# Mutating an antibody against a bacterial SPOR domain protein

The target is a bacterial SPOR domain-containing protein, or possibly one domain of it. The site spans several strands, their neighbouring loops and part of a helix.

Target sequence: MYHVYRERNHSEFSRALMGEFTDLDEARACAQKSIAGREDYNYLIIETDGHVNNYGDLITTVIEESD

Starting antibody Fv: VH: QVQLVQSGAEVQKPGASVKVSCKASGYTIDAYAINWVRQATGQGLEWMGWMLFYDGETGYAQKFQGRVTLTRNTSISTAYMELTSLRSEDTAVYYCATQFYSPYGPYNEFRYWGQGTLVTVSS VL: DIQLTQSPSSLSASVGDSVTITCRASQGIDDFLAWYQQRPGKVPEVLIYAADYLKSGVPSRFSGSGSGTDFTLTISSLQPEDVATYYCQKPSLNSITFGQGTRLEIK

Backbone model:
């Protein structure tokens, strides 16, 4: 499962989940759309199975980040 | 397919309690808040409360504080809503919905909804 | 508490029309606003979140705009299946709130 996040200026305090996908190409399309025309936004694509660690944080692997 | 499956319709008398279940299937909800929303016939959506599935922390709408209790059973991916001291105006469809949670914000929309559970309160 | 007030409460329009529904927040909420469609007899479904982001699979005739206090949902080229009640929502856990809803019918 891939999660696509949008952030404002790389701040995790502004991180919003834009979509969940099984297909990475769909995730990339969502990521590009989520920041299109908005220079103050960046995206992050992660892979997860939806489980959290002992602190309640989602267990993730970073797949791709925008500049 | 991701689904939230709720327990069946309930008929209760005034003063009684009801407990509605919401089971996630095909979907891991550990990183989500489970929200409960009700809707009386012909009326709008009324938010009741949220529960963080990971640790069971809750927040309640002021209107329902003291009458609603949200709980979960993590081993079966199930959330519960219990409403006590039922009145006829509690007659409504009750929905559960998932909302991705981040402790850092901003907060996401209610992405997946259960099918609803009709609770009828009549004498 | 932050209130969301939708306008109009109901409207009737013809297939092919463009319609606009507004949502006003009593205080600034940045772009933390979602729009839901509830078709008759169905559960609510999200259309738009983050004020202007269209959920995957939702027809492109739906669009959202706004930030701060004033938000709009626009349906261009209205279709018969768009008969529904539309709700705006502030999803922030510190004060989750729905607007009162806007009923859309086809005349």
């Amino acid at each position: 499962m891939y999660h696509v996040y949008r952030e404002r200026n790389h701040s995790e305090f502004s991180r919003a989940l834009m979509g969940e996908f099984t297909d990475l190409d769909e995730a990339r399309a969502c990521a590009q759309k989520s920041i299109a025309g908005r220079e103050d936004y960046n995206y992050l694509i992660i892979e997860t199975d939806g489980h959290v660690n002992n602190y309640g944080d989602l267990i993730t692997t970073v797949i791709e980040e925008s500049d | 397919q991701v689904q939230l499956v709720q327990s069946g319709a309930e008929v209760q008398k005034p003063g009684a309690s009801v407990k509605v279940s919401c089971k996630a299937s095909g979907y891991t909800i550990d990183a989500y808040a489970i929200n409960w929303v009700r809707q009386a016939t012909g009326q709008g959506l009324e938010w009741m409360g949220w529960m963080l599935f990971y640790d069971g922390e809750t927040g309640y709408a002021q209107k329902f504080q003291g009458r609603v209790t949200l709980t979960r059973n993590t081993s079966i991916s199930t959330a519960y809503m219990e409403l006590t001291s039922l009145r006829s105006e509690d007659t409504a469809v009750y929905y559960c919905a998932t909302q991705f949670y981040s402790p850092y914000g901003p907060y996401n929309e209610f992405r997946y909804w259960g099918q609803g559970t009709l609770v009828t309160v009549s004498s | 508490d932050i209130q969301l007030t939708q306008s109009p409460s109901s409207l009737s329009a013809s297939v092919g029309d463009s319609v606009t529904i507004t949502c006003r927040a009593s205080q600034g909420i940045d772009d933390f606003l979602a729009w839901y469609q509830q078709r008759p007899g169905k559960v609510p479904e999200v259309l738009i979140y983050a004020a202007d982001y269209l959920k995957s699979g939702v027809p492109s005739r739906f669009s959202g705009s706004g930030s701060g206090t004033d938000f709009t949902l626009t349906i261009s080229s209205l279709q018969p299946e768009d008969v529904a009640t539309y709700y705006c929502q502030k999803p922030s856990l510190n004060s989750i709130t729905f607007g009162q809803g806007t009923r859309l019918e086809i005349k």

Every structure and effect on binding here is a computer prediction, not a measurement. Numbering runs sequentially along each chain. Antibody residues are marked VH or VL, and unmarked residues belong to the target. Each round modifies the best design so far, called the parent.

## Round 1: VH Phe100 to Arg, VH Arg111 to Val

Problem: Is predicted binding up, down or flat with arginine in place of VH Phe100 and valine in place of VH Arg111?

Solution: Down, so the parent stays. In CDR-H3, VH Phe100 rests against Tyr5, Leu17 and Leu58, while VH Arg111 only grazes the stretch from Leu17 to Glu20. The variant cannot be placed reliably. A charge probably suits that hydrophobic patch poorly, though either mutation could be responsible.

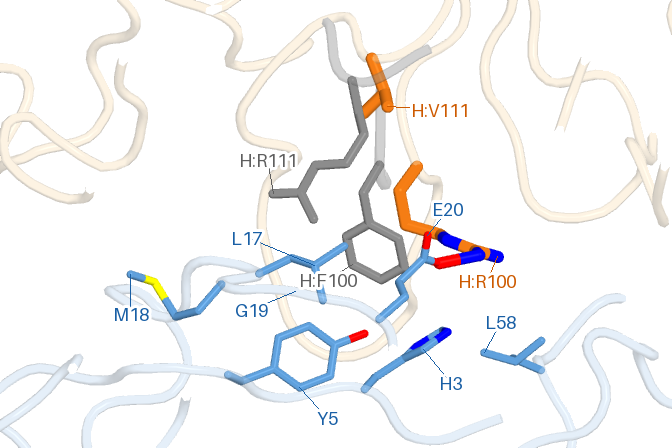
VH Phe100 to Arg and VH Arg111 to Val near Tyr5, Leu17, Glu20 and Leu58, with old side chains gray, new ones orange and target residues blue. Here and below, any dashes link polar atoms that lie close in one sampled model; the description keeps to bonds found in a majority of the models.

## Round 2: VH Pro103 to Arg

Problem: Should arginine in place of VH Pro103 be avoided?

Solution: No, it boosts predicted binding and joins the parent. The CDR-H3 proline makes no lasting contact, whereas arginine forms a salt bridge with Asp57, the likely source of the gain. VH Pro106 also settles against Ala16.

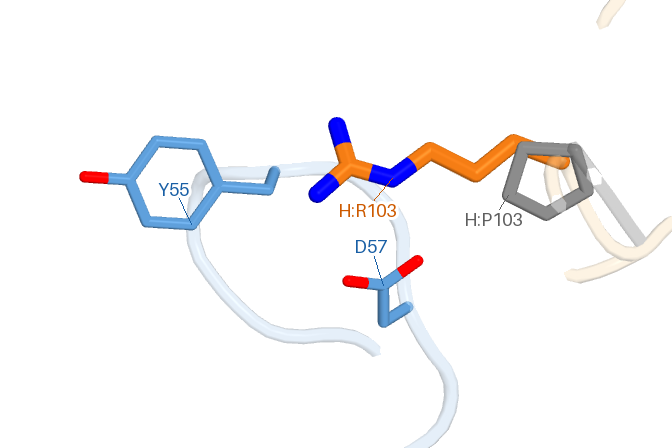
VH Pro103 to Arg, with Tyr55 and Asp57.

## Round 3: VH Phe100 to Thr

Problem: How does threonine in place of VH Phe100 affect the modelled bound state?

Solution: It is destabilised, and the parent stays. The ring lies against His3, Tyr5, Leu17 and Leu58; with threonine, no dependable pose emerges. A small polar side chain presumably cannot cover this patch.

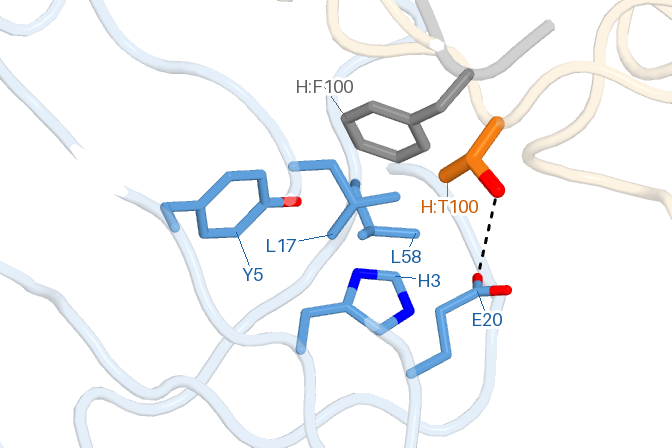
VH Phe100 to Thr, with His3, Tyr5, Leu17 and Leu58.

## Round 4: VH Asn108 to Ile

Problem: Good or bad for predicted binding: isoleucine in place of VH Asn108?

Solution: Bad, so asparagine stays. In CDR-H3 it touches Leu17 and hydrogen-bonds to its backbone. Isoleucine, whose side chain cannot hydrogen-bond, leans on Ala16 instead, and VH Phe100 loses Tyr5. New contacts from VL Asp30 to Arg8 and from VL Phe32 to Ser14 and Ala16 apparently cannot compensate.

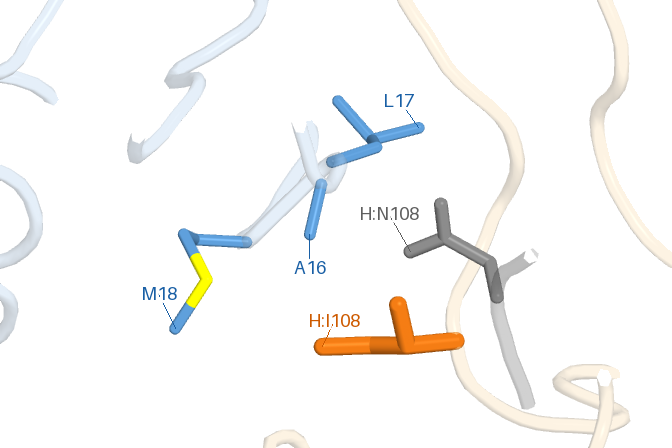
VH Asn108 to Ile, with Ala16, Leu17 and Met18.

## Round 5: VL Leu54 to Arg

Problem: Does arginine in place of VL Leu54 send predicted binding up, down or neither?

Solution: Neither, and the parent stays. The CDR-L2 leucine just brushes Lys33 on the helix. The variant makes a backbone hydrogen bond to Lys33 but brings positive charges together, and these effects may cancel.

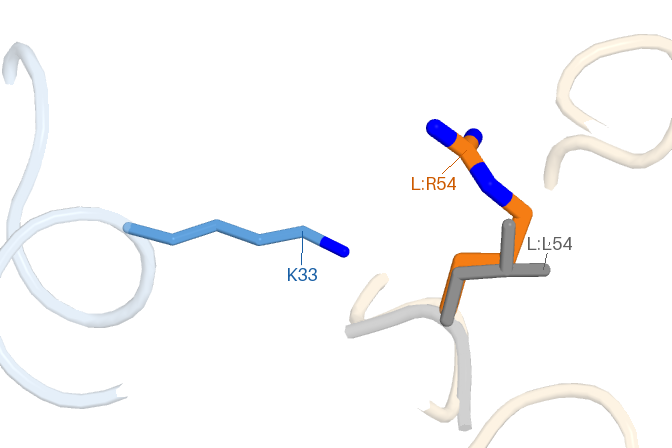
VL Leu54 to Arg, with Lys33.

## Round 6: VH Arg111 to Lys, VL Asp52 to Gln

Problem: Should lysine in place of VH Arg111, with glutamine in place of VL Asp52, be avoided?

Solution: Yes, predicted binding drops sharply, and the pair is discarded. VH Arg111 hardly meets the target, but VL Asp52 in CDR-L2 forms a salt bridge with Arg6. The variant's placement is uncertain. Removing that negative charge is a plausible cause, though the mutations are not separated.

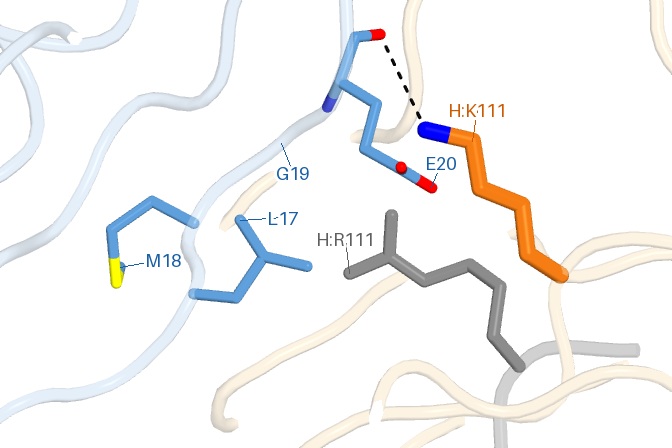
VH Arg111 to Lys, with Leu17, Met18, Gly19 and Glu20.

## Round 7: VH Ala31 to Glu, VH Tyr54 to Met

Problem: What happens to the modelled bound state with glutamate in place of VH Ala31 and methionine in place of VH Tyr54?

Solution: It is strongly destabilised, so the parent stays. VH Tyr54 in CDR-H2 lies along Val52, Tyr55 and Gly56 and hydrogen-bonds to the Asn54 backbone. VH Ala31 skims Val52 and Leu58. No trustworthy pose remains, perhaps because the ring and hydroxyl are gone, perhaps because glutamate crowds hydrophobic neighbours.

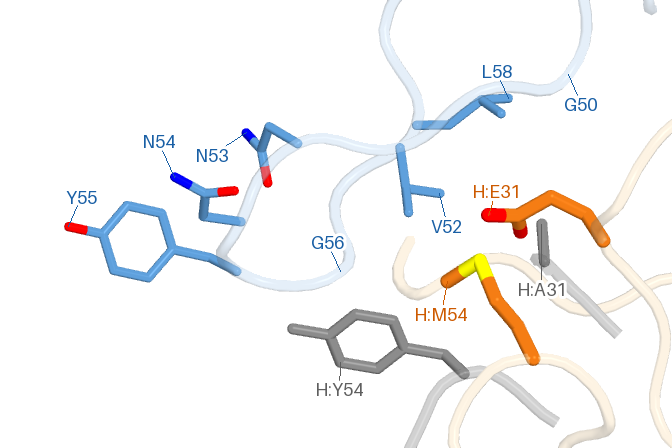
VH Tyr54 to Met and VH Ala31 to Glu, with Val52, Asn54, Tyr55, Gly56 and Leu58.

## Round 8: VL Asp31 to Glu

Problem: Good or bad for predicted binding: glutamate in place of VL Asp31?

Solution: Very good, and it enters the parent. This CDR-L1 residue trades a hydrogen bond to Tyr41 for a salt bridge with Arg8, which VL Asp30 now engages too. VH Tyr104 gains Glu12, while VH Pro106 leaves Arg15 and Ala16. The longer side chain may present its charge at a better distance.

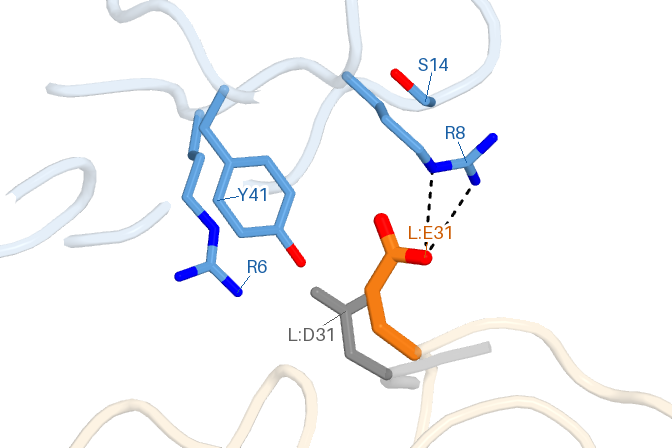
VL Asp31 to Glu, with Arg6, Arg8, Ser14 and Tyr41.

## Round 9: VH Tyr54 to Ala, VL Phe32 to Thr

Problem: Up, down or flat: predicted binding with alanine in place of VH Tyr54 and threonine in place of VL Phe32?

Solution: Far down, and neither is kept. The tyrosine covers Val52, Tyr55 and Gly56, and the CDR-L1 phenylalanine touches Ser14. Without these rings there is no convincing pose. Lost packing is the likely reason, but the blame cannot be divided.

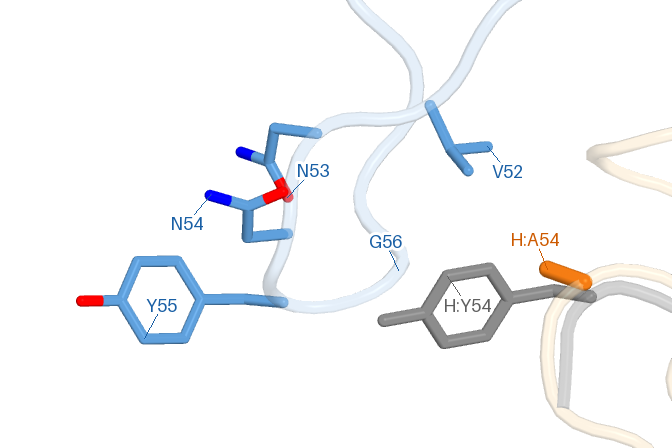
VH Tyr54 to Ala, with the loop from Val52 to Gly56.

## Round 10: VH Phe100 to Ile

Problem: Should isoleucine in place of VH Phe100 be avoided?

Solution: Yes, predicted binding falls steeply, so phenylalanine stays. Isoleucine retains Leu17 but loses His3, Tyr5 and Leu58, and a new hydrogen bond from VH Tyr112 to Glu20 does not rescue it. Hydrophobicity alone seems insufficient; the patch appears to need a broad, flat ring.

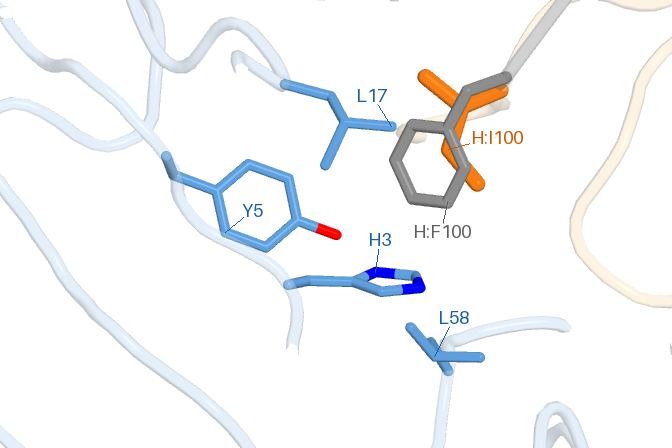
VH Phe100 to Ile, with His3, Tyr5, Leu17 and Leu58.

## Round 11: VH Gly105 to Ala

Problem: How would you characterise the modelled bound state with alanine in place of VH Gly105?

Solution: It is essentially unaltered, and the parent stays. The CDR-H3 glycine scarcely reaches Glu12 and Arg15, while alanine nestles against Arg15. VH Asp30 gains a hydrogen bond to His51, but VH Asn108 loses its packing on Leu17, apparently an even trade.

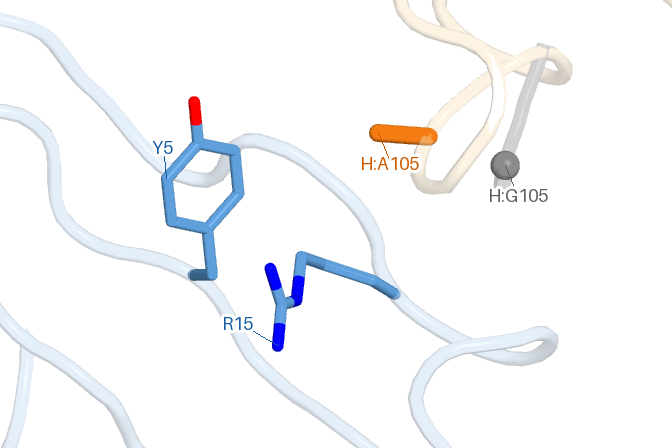
VH Gly105 to Ala, with Tyr5 and Arg15.

## Round 12: VH Asp30 to Thr, VL Phe32 to Trp

Problem: Good or bad for predicted binding: threonine in place of VH Asp30 and tryptophan in place of VL Phe32?

Solution: Bad, so both are dropped. Threonine keeps the CDR-H1 contact with Val52, and tryptophan adds Ala16 to the existing contact with Ser14. However, VL Asp30 loses its salt bridge with Arg8, which may outweigh the extra packing.

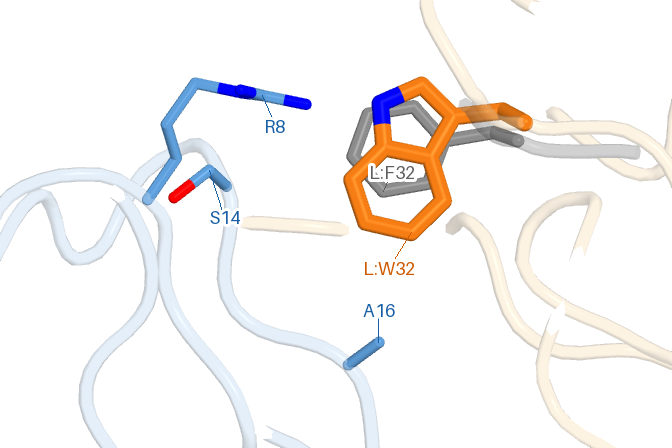
VL Phe32 to Trp, with Arg8, Ser14 and Ala16.

## Round 13: VH Thr28 to Leu, VH Tyr54 to Asp

Problem: Is predicted binding up, down or flat with leucine in place of VH Thr28 and aspartate in place of VH Tyr54?

Solution: Far down, and the parent stays. The CDR-H1 threonine touches Gly50, and the tyrosine lines the same target loop. The variant finds no reliable pose. Every pair that replaces VH Tyr54 fares badly, suggesting its ring matters, although it is never changed alone.

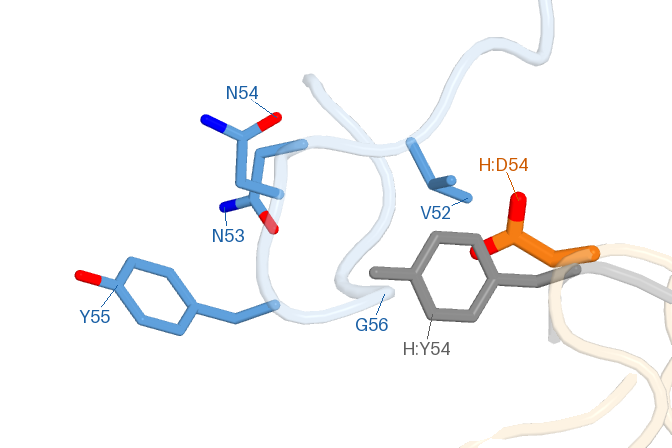
VH Tyr54 to Asp, laid onto the parent's pose, with Val52 through Gly56.

## Round 14: VH Glu109 to Arg

Problem: Should arginine in place of VH Glu109 be avoided?

Solution: Yes, predicted binding drops heavily, so glutamate stays. It only grazes Leu17, yet the variant cannot be placed with confidence. The contacts do not explain this; reversing the charge might disturb CDR-H3 itself.

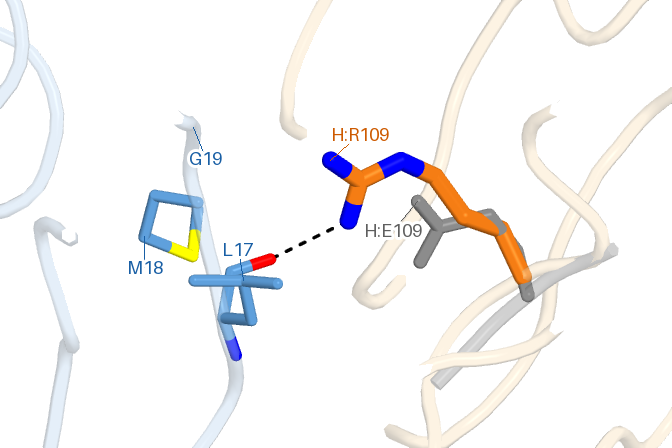
VH Glu109 to Arg, with Leu17, Met18 and Gly19.

## Round 15: VH Tyr104 to Phe, VL Glu31 to Asp

Problem: How does the modelled bound state respond to phenylalanine in place of VH Tyr104 and aspartate in place of VL Glu31?

Solution: It is destabilised, and the parent stays. Phenylalanine keeps Phe13 but loses Glu12. Aspartate retains Arg8 and adds Arg6 and Tyr41, and VH Thr28 gains His51, yet VL Asp30 lets go of Arg8. The decline fits round 8's preference for glutamate, though phenylalanine may contribute.

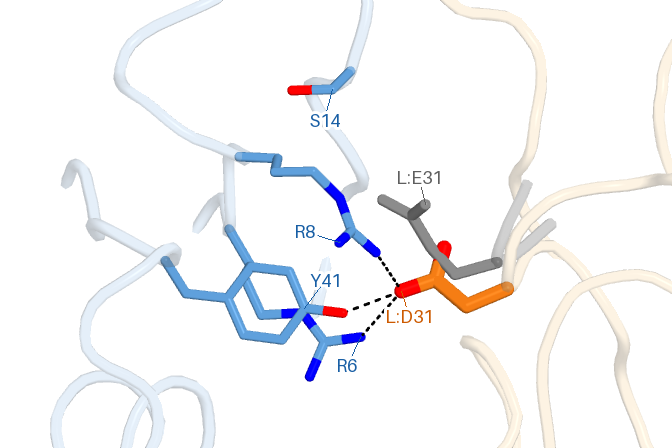
VL Glu31 to Asp, with Arg6, Arg8, Ser14 and Tyr41.

## Round 16: VH Thr28 to Ile, VH Tyr104 to Glu

Problem: Good or bad for predicted binding: isoleucine in place of VH Thr28 and glutamate in place of VH Tyr104?

Solution: Good, and both join the parent. Isoleucine contacts His51 where threonine met Gly50. Glutamate keeps the CDR-H3 packing on Glu12 and Phe13, despite sharing Glu12's charge, and VH Tyr107 gains a hydrogen bond to the Phe13 backbone. The new contacts may outweigh the repulsion, but neither mutation can be credited alone.

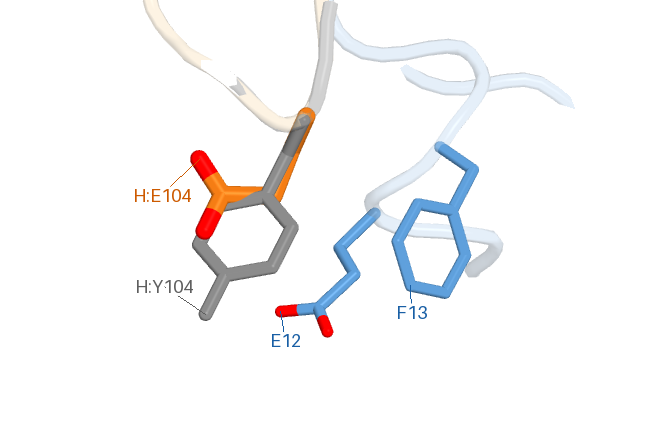
VH Tyr104 to Glu, with Glu12 and Phe13.

## Round 17: VL Tyr53 to Phe

Problem: Up, down or flat: predicted binding with phenylalanine in place of VL Tyr53?

Solution: Flat, so tyrosine stays. Either CDR-L2 ring sits against Met18, Lys33 and Ser34. Phenylalanine adds Cys30, while VL Leu54 loses a backbone hydrogen bond to Lys33. The hydroxyl appears dispensable.

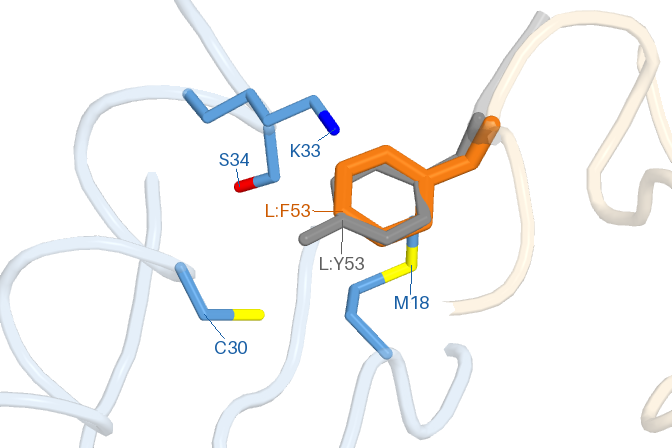
VL Tyr53 to Phe, with Met18, Cys30, Lys33 and Ser34.

## What this target wants

The best design comes from round 16 and carries VH Ile28, VH Arg103, VH Glu104 and VL Glu31. Its interface is confidently modelled, and its predicted binding is far better than the starting design's.

Final sequence: VH: QVQLVQSGAEVQKPGASVKVSCKASGYIIDAYAINWVRQATGQGLEWMGWMLFYDGETGYAQKFQGRVTLTRNTSISTAYMELTSLRSEDTAVYYCATQFYSREGPYNEFRYWGQGTLVTVSS VL: DIQLTQSPSSLSASVGDSVTITCRASQGIDEFLAWYQQRPGKVPEVLIYAADYLKSGVPSRFSGSGSGTDFTLTISSLQPEDVATYYCQKPSLNSITFGQGTRLEIK

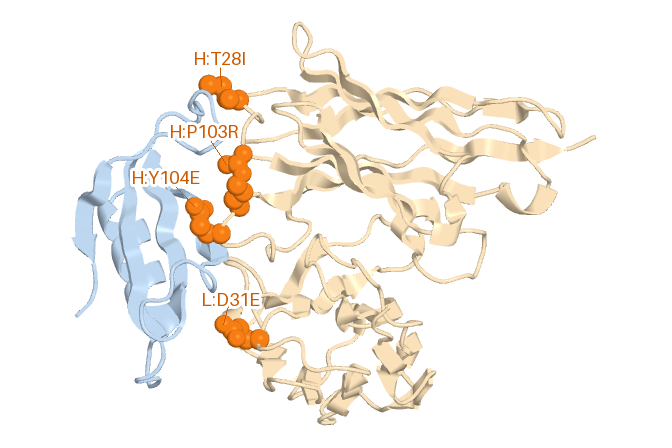
The final complex, with the target pale blue, the antibody pale orange and side chains that differ from the start as orange spheres.

The predictions favour aromatic rings at VH position 100, over His3, Tyr5, Leu17 and Leu58, and probably at VH position 54, along Val52 to Gly56. Tyrosine or phenylalanine serves at VL position 53, and VH Asn108 supplies a hydrogen bond to the Leu17 backbone.

They also favour complementary charges: VH Arg103 facing Asp57, VL Asp30 and VL Glu31 facing Arg8, and VL Asp52 facing Arg6 and Arg38. VH Ile28 and VH Glu104 are supported only as a pair.

The predictions argue against shrinking VH Phe100, making VH Asn108 hydrophobic or reversing the charge of VH Glu109. Less certainly, they discourage replacing VH Tyr54, neutralising VL Asp52 or adding bulk at the expense of a salt bridge to Arg8.